A histidine on a β-strand, flanked by isoleucine and valine side chains, marked the binding site on the target, a DUF4864 domain-containing protein from Hyphomicrobiales. All structures and outcomes described here were computed, and none was measured.

Target sequence: MRRLLAPALLLAAVSAVSAPSRAAEAEADPAIQSTIASQIAAFGRGDAAEAESFASPGIKAMFPDASAFYGMVKQSYAPLVHPRSTHFEPTVTAEGGTIQHVTVVDADGVVWTAVYAMEKVDGRWAISGCTLVKSKETTA

Starting minibinder, 68 residues: SEKEELQKKLVQAGMYIQQQKEEEFEKTIEEAFKMAKDEEDYELVKKSYKDNKLLLKSVQRILKEQNQ

Binder helix 1 lay against the target's helical region around Met62 and Tyr77. Binder helix 3 ran across the target's strands, passing over Val115 and Ala117 and reaching the histidine, His101. Each variant was compared with its parent, the best design up to that point.

Leu10→Tyr/Ser58→His was predicted to diminish binding sharply. In the parent, binder Leu10 rested against target Met62, and binder Ser58 hydrogen-bonded to target His101. The variant could not be placed reliably on the target. Either larger ring may have crowded the interface, but their effects could not be separated.

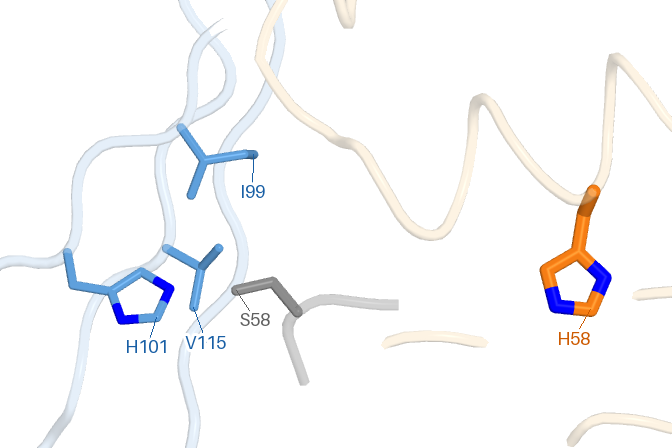
Ser58→His near target Ile99, His101 and Val115, with the variant laid onto the parent's pose, the old side chain gray, the new one orange and target residues blue. Throughout, dashed lines are the polar contacts of just the one model drawn; a bond that most other predictions lack is treated as absent in the text.

Gln18→Met/Ile62→Leu outperformed the parent in silico. Binder Met18 gave up the glutamine's hydrogen bonds to target Tyr77 and the Ser76 backbone but stayed against the tyrosine. Binder Leu62 kept target Thr113 and Val133 while leaving His101, and binder Val11 gained contact with target Met62. A flexible, nonpolar methionine may suit the aromatic surface, though neither mutation was tested alone. This variant became the parent.

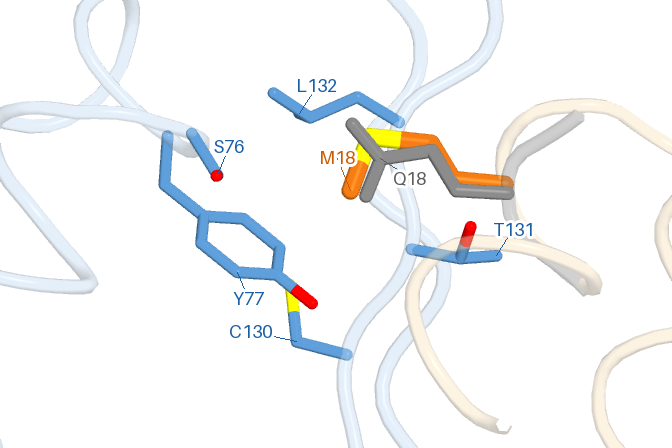
Gln18→Met beside target Ser76, Tyr77, Thr131 and Leu132.

With Gln7→Val, computed binding went down. The binder's glutamine had hydrogen-bonded to the backbone of target Ala61 and lain against Met62 and Phe63, whereas valine kept only Met62. Binder Leu10, Val11 and Leu44 also lost contacts with this patch, suggesting that a short side chain with no hydrogen-bond donor held it less securely.

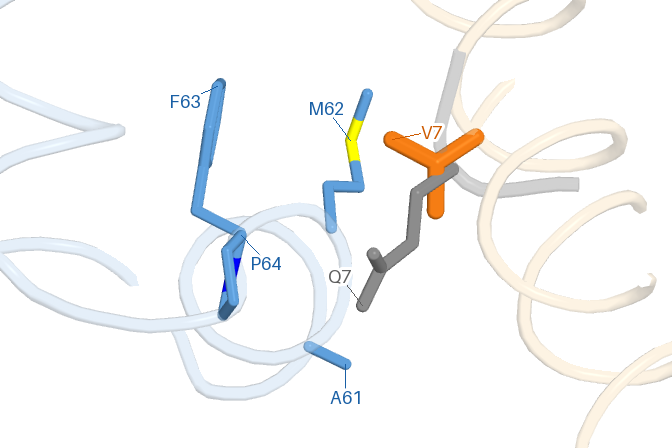
Gln7→Val with target Ala61, Met62, Phe63 and Pro64.

Lys47→His/Leu55→Ala was a far poorer predicted binder. Binder Lys47 had formed a salt bridge with target Glu119, and binder Leu55 had nestled among target Val115, Tyr116, Ala117, Gly129 and Cys130. No trustworthy complex emerged. Histidine is shorter than lysine and mostly uncharged, and alanine covers much less surface than leucine, so either could have contributed.

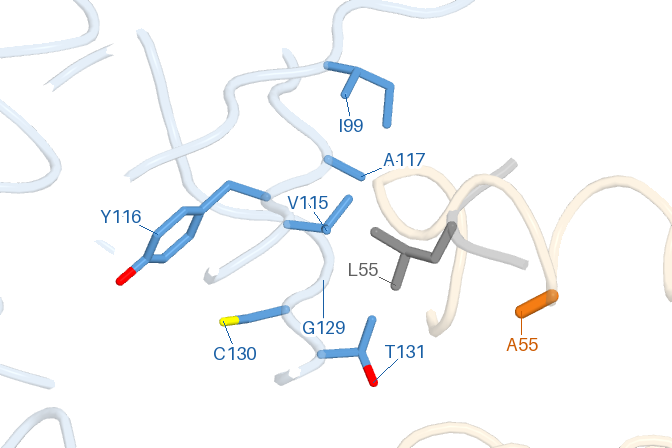
Leu55→Ala, overlaid on the parent's pose, among target Val115, Tyr116, Ala117, Gly129 and Cys130.

Gln66→Tyr underperformed in silico. The binder's glutamine had only grazed target Lys134, Ser135 and Lys136, while the tyrosine hydrogen-bonded to target Thr113. Nearby, binder Leu62 traded target Val133 for His101, and farther off binder Val11 lost target Met62. The new bond apparently did not repay the altered packing.

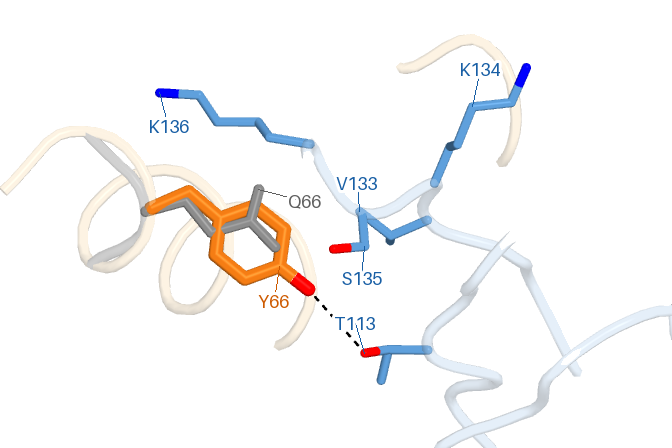
Gln66→Tyr near target Thr113 and the stretch from Val133 to Lys136.

Gln7→Trp sent computed binding steeply down. The indole maintained contact with target Met62 and Phe63 but made no hydrogen bond to the Ala61 backbone. Binder Leu44 also lost target Ala61, although binder Met18 gained target Thr131. Nonpolar bulk seemed a poor substitute for a well-placed donor.

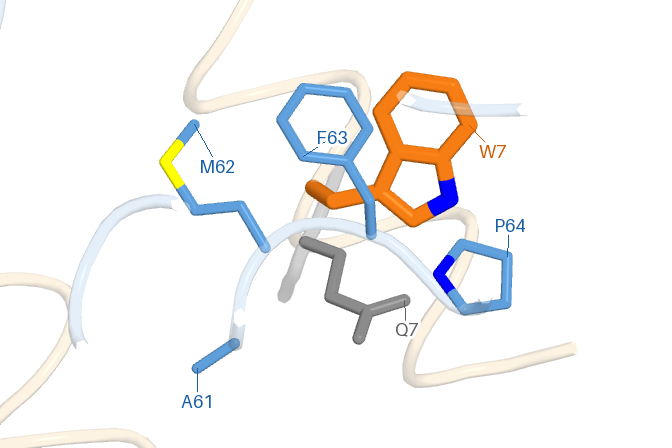
Gln7→Trp beside target Ala61, Met62 and Phe63.

Ser58→Glu was predicted to boost binding. Like the serine, the glutamate hydrogen-bonded to target His101, but its longer chain also lay against target Ile99 and Val115. The gain probably came from covering these nonpolar neighbours while still offering the histidine a polar partner. Glu58 was carried forward with Met18 and Leu62 in the new parent.

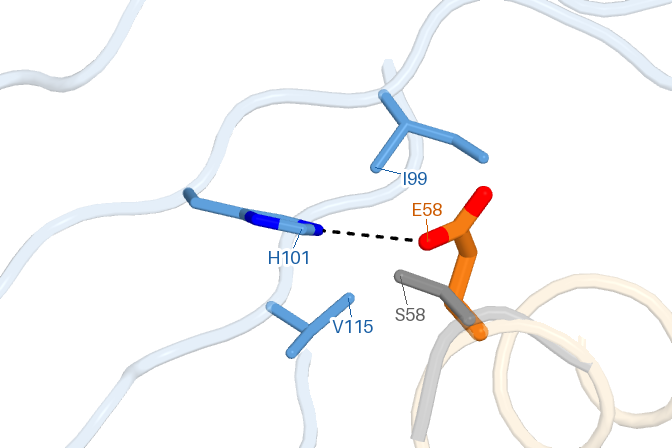
Ser58→Glu with target Ile99, His101 and Val115.

Leu10→Tyr/Leu44→His underperformed by a wide margin in silico. Binder Tyr10 still met target Met62, but binder His44 only skimmed target Gly58 and Ala61, where leucine had sat closely. Binder Met15 also came away from target Ser76 and Tyr77. One or both polar rings may have disturbed the seating against the target's helices.

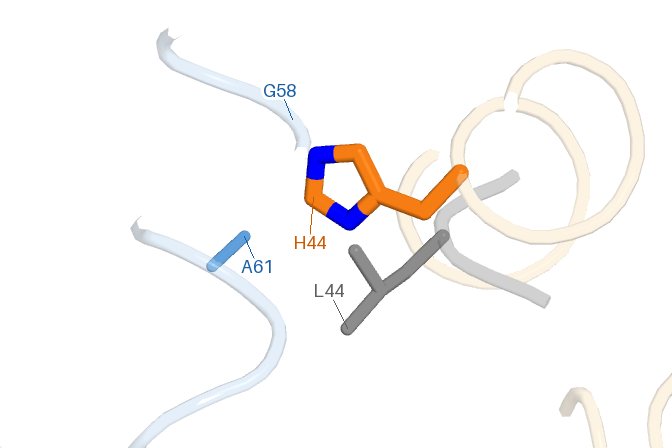
Leu44→His opposite target Gly58 and Ala61.

For Val11→Ala, computed binding fell a long way. The binder's valine had contacted target Met62 and Phe63, whereas alanine merely brushed Gly58. Binder Gln7 lost target Phe63, and binder Met15 lost target Ser76 and Tyr77. Such widespread effects from removing two methyl groups suggested that valine helped position helix 1 as a whole.

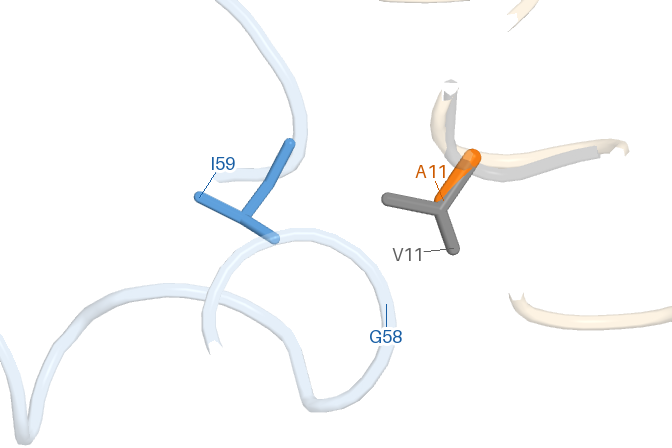
Val11→Ala near target Gly58 and Ile59, with the parent laid onto the variant's pose.

Leu44→Tyr/Leu54→Phe was predicted to diminish binding greatly. Binder Leu44 had faced target Gly58 and Ala61, and binder Leu54 had covered target Gly96, Gly97 and Ile99. The variant's placement was too uncertain to assign contacts. Glycine-rich surfaces let a helix approach closely, which may have left little room for aromatic rings.

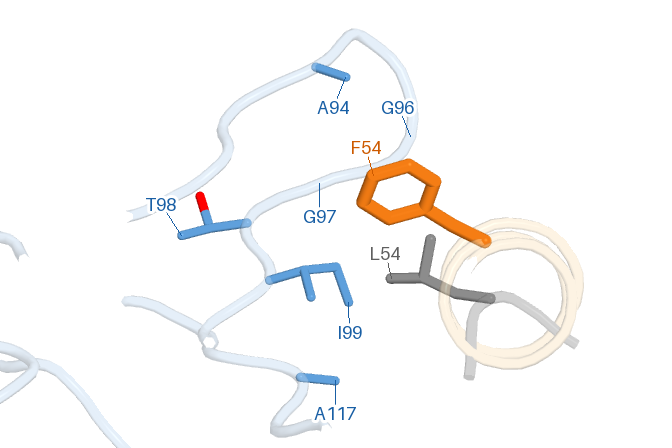
Leu54→Phe beside target Gly96, Gly97 and Ile99.

Gln7→Val/Met18→Tyr was a much poorer predicted binder. Binder Val7 again lacked the bond to target Ala61. In this parent, binder Met18 reached target Ser76, Tyr77, Thr131 and Leu132; tyrosine bonded to the Ser76 backbone and kept Leu132 but lost Tyr77 and Thr131. Valine alone had been less damaging in the previous parent, so the rigid tyrosine probably added to the loss.

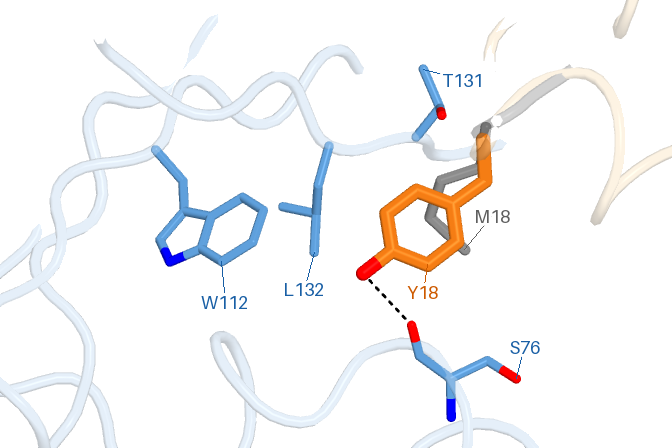
Met18→Tyr near target Ser76, Thr131 and Leu132, with the parent laid onto the variant's pose.

Gln7→His/Leu63→Val left computed binding about level. Binder His7 preserved the hydrogen bond to the target's Ala61 backbone and leaned on Ala61 and Met62, while the shorter binder Val63 scarcely reached target Val133. Binder Asp51 gained a bond to target Ser128. Binder Leu44 lost target Ala61 here too, so that contact seemed unlikely to explain the earlier losses at binder position 7. The parent was retained.

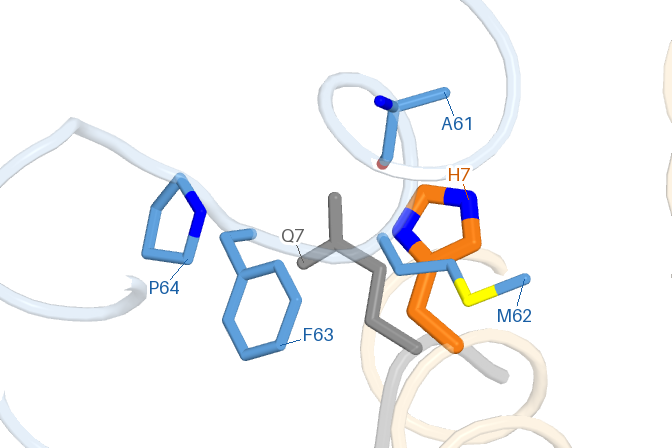
Gln7→His with target Ala61, Met62 and Phe63.

With Leu55→Ala/Asn67→Gln, computed binding dropped sharply. Binder Leu55 had bridged the target strands bearing Val115 and Thr131, and binder Asn67 had hydrogen-bonded to target Lys136. The modelled complex was unreliable, as it had been for the earlier pair containing Ala55, which cast suspicion on the shared mutation.

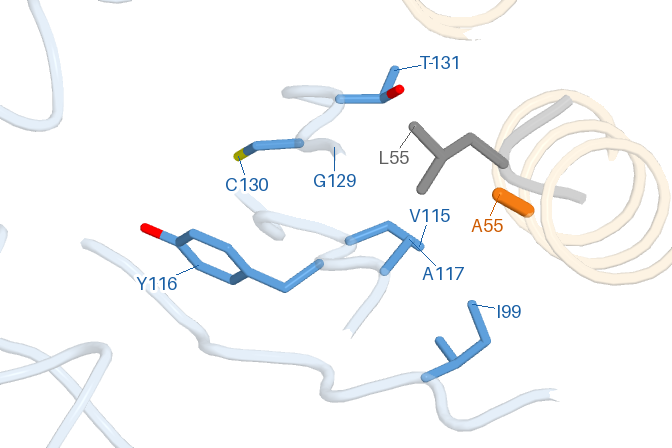
Leu55→Ala facing target Val115, Ala117, Cys130 and Thr131.

Leu55→Ala alone was also predicted to diminish binding severely. Without the leucine that had fitted among target Val115 to Ala117 and Gly129 to Thr131, the binder again found no dependable position. This truncation was enough to account for the result of both earlier pairs, probably by emptying a central hydrophobic contact. The separate effects of Lys47→His and Asn67→Gln remained unknown.

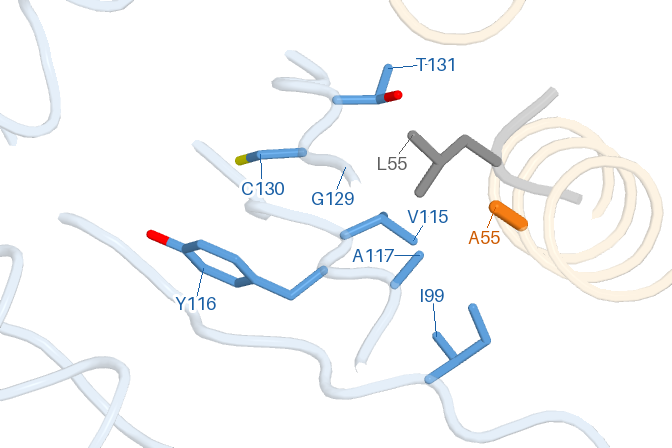
Leu55→Ala amid target Ile99, Val115 to Ala117 and Gly129 to Thr131.

Leu10→Phe was a poorer predicted binder than the parent. Both side chains rested on target Met62, and the contacts did not explain the difference.

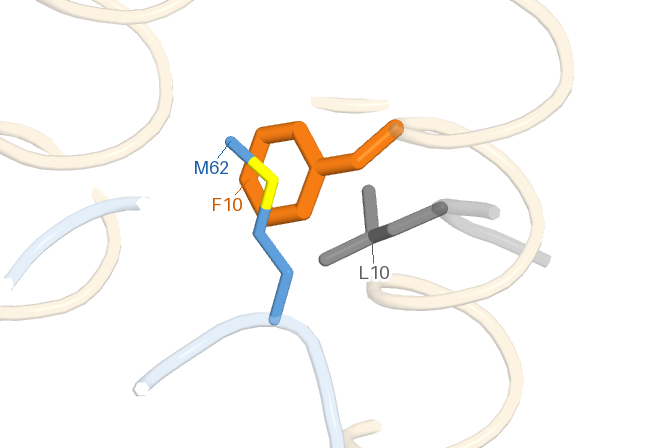
Leu10→Phe next to target Met62.

Gln7→Arg/Leu62→Ile roughly matched the parent in silico. Binder Arg7 kept the bond to the target's Ala61 backbone and lay along Ala61 and Met62. Binder Ile62 held target His101 but lost Thr113. Restoring isoleucine at no evident cost hinted that Met18 had driven the earlier paired gain, although arginine could have masked a loss. Neither mutation was carried forward.

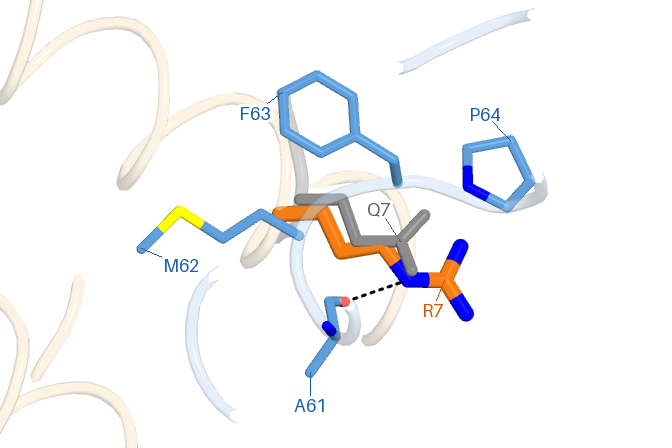
Gln7→Arg alongside target Ala61, Met62 and Phe63.

Leu55→Tyr/Glu58→Asp drove computed binding far down. Binder Tyr55 formed hydrogen bonds with target Val115 and Thr131 but lost Tyr116, Gly129 and Cys130. Binder Asp58 still bonded to target His101 without covering Ile99 and Val115. The whole binder shifted, and its Gln7 parted from target Ala61, Met62 and Phe63. Accommodating the larger tyrosine may have displaced it, though the shorter acid could also have mattered.

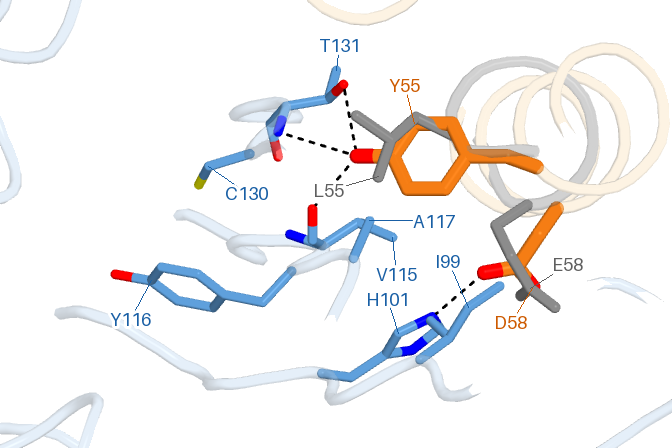
Leu55→Tyr/Glu58→Asp with target Ile99, His101, Val115, Ala117 and Thr131.

Glu58→Phe underperformed heavily in silico. The ring contacted target Val92 and Ile99, but the glutamate's contact with Val115 and its hydrogen bond to His101 were gone. Nonpolar contact alone appeared insufficient here, perhaps because it left the target's histidine without a partner.

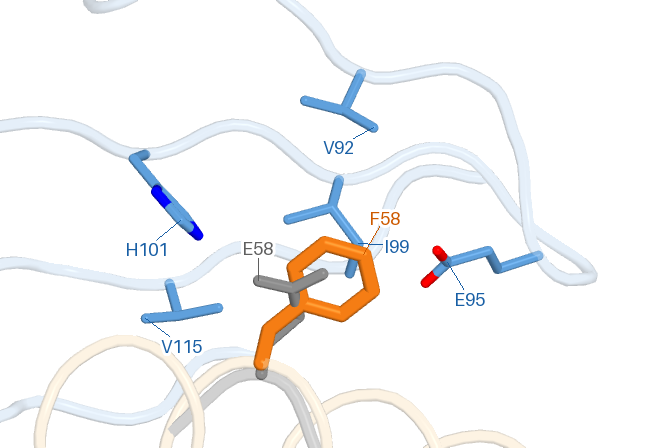
Glu58→Phe near target Val92, Ile99, His101 and Val115.

Ile17→Tyr/Leu54→Ile was a far poorer predicted binder. Binder Ile17 had made only glancing contact with target Thr131, while binder Leu54 had lain over target Gly96, Gly97 and Ile99. The variant yielded no reliable arrangement. A β-branched isoleucine may have fitted that surface badly, or the tyrosine may have intruded at the interface edge.

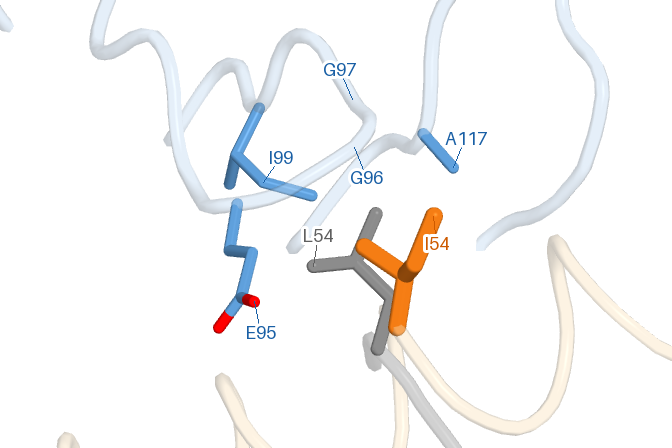
Leu54→Ile beside target Gly96, Gly97 and Ile99.

The best design of the series carried Gln18→Met/Ser58→Glu/Ile62→Leu. It was a far better predicted binder than the starting design, and its interface was modelled with confidence.

Final sequence: SEKEELQKKLVQAGMYIMQQKEEEFEKTIEEAFKMAKDEEDYELVKKSYKDNKLLLKEVQRLLKEQNQ

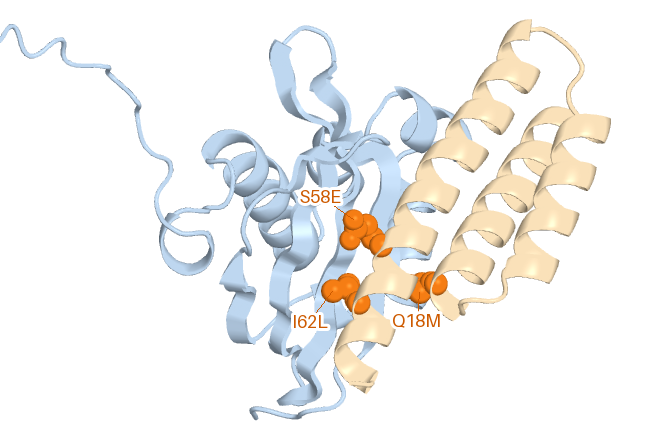
The whole final complex, with the target pale blue, the binder pale orange and the side chains of binder Met18, Glu58 and Leu62 as orange spheres.

On binder helix 3, the predictions favored leucine at position 55, seated between the target strands carrying Val115 and Thr131; alanine there was enough to undo the modelled complex. At binder position 58 they favored glutamate, which could both hydrogen-bond to target His101 and cover Ile99 and Val115. Serine supplied only the bond, and phenylalanine only nonpolar contact. The binder's leucines at 44 and 54, facing target glycines, also seemed worth keeping, though they were changed only in pairs of mutations.

On binder helix 1, the predictions favored a donor at position 7 that reached the backbone of target Ala61. Glutamine served, as histidine and arginine apparently did in paired mutations, while valine and tryptophan did not. Binder Leu10 and Val11 suited the patch around target Met62 and Phe63, and a flexible methionine at binder position 18 probably suited target Tyr77. Binder positions 62 and 63 looked more tolerant of aliphatic swaps. The predictions disfavored shrinking the hydrophobic anchors, giving up the bonds to target Ala61 or His101, and adding large aromatics: every variant with a new phenylalanine, tyrosine or tryptophan underperformed in silico, even when the new residue made hydrogen bonds of its own.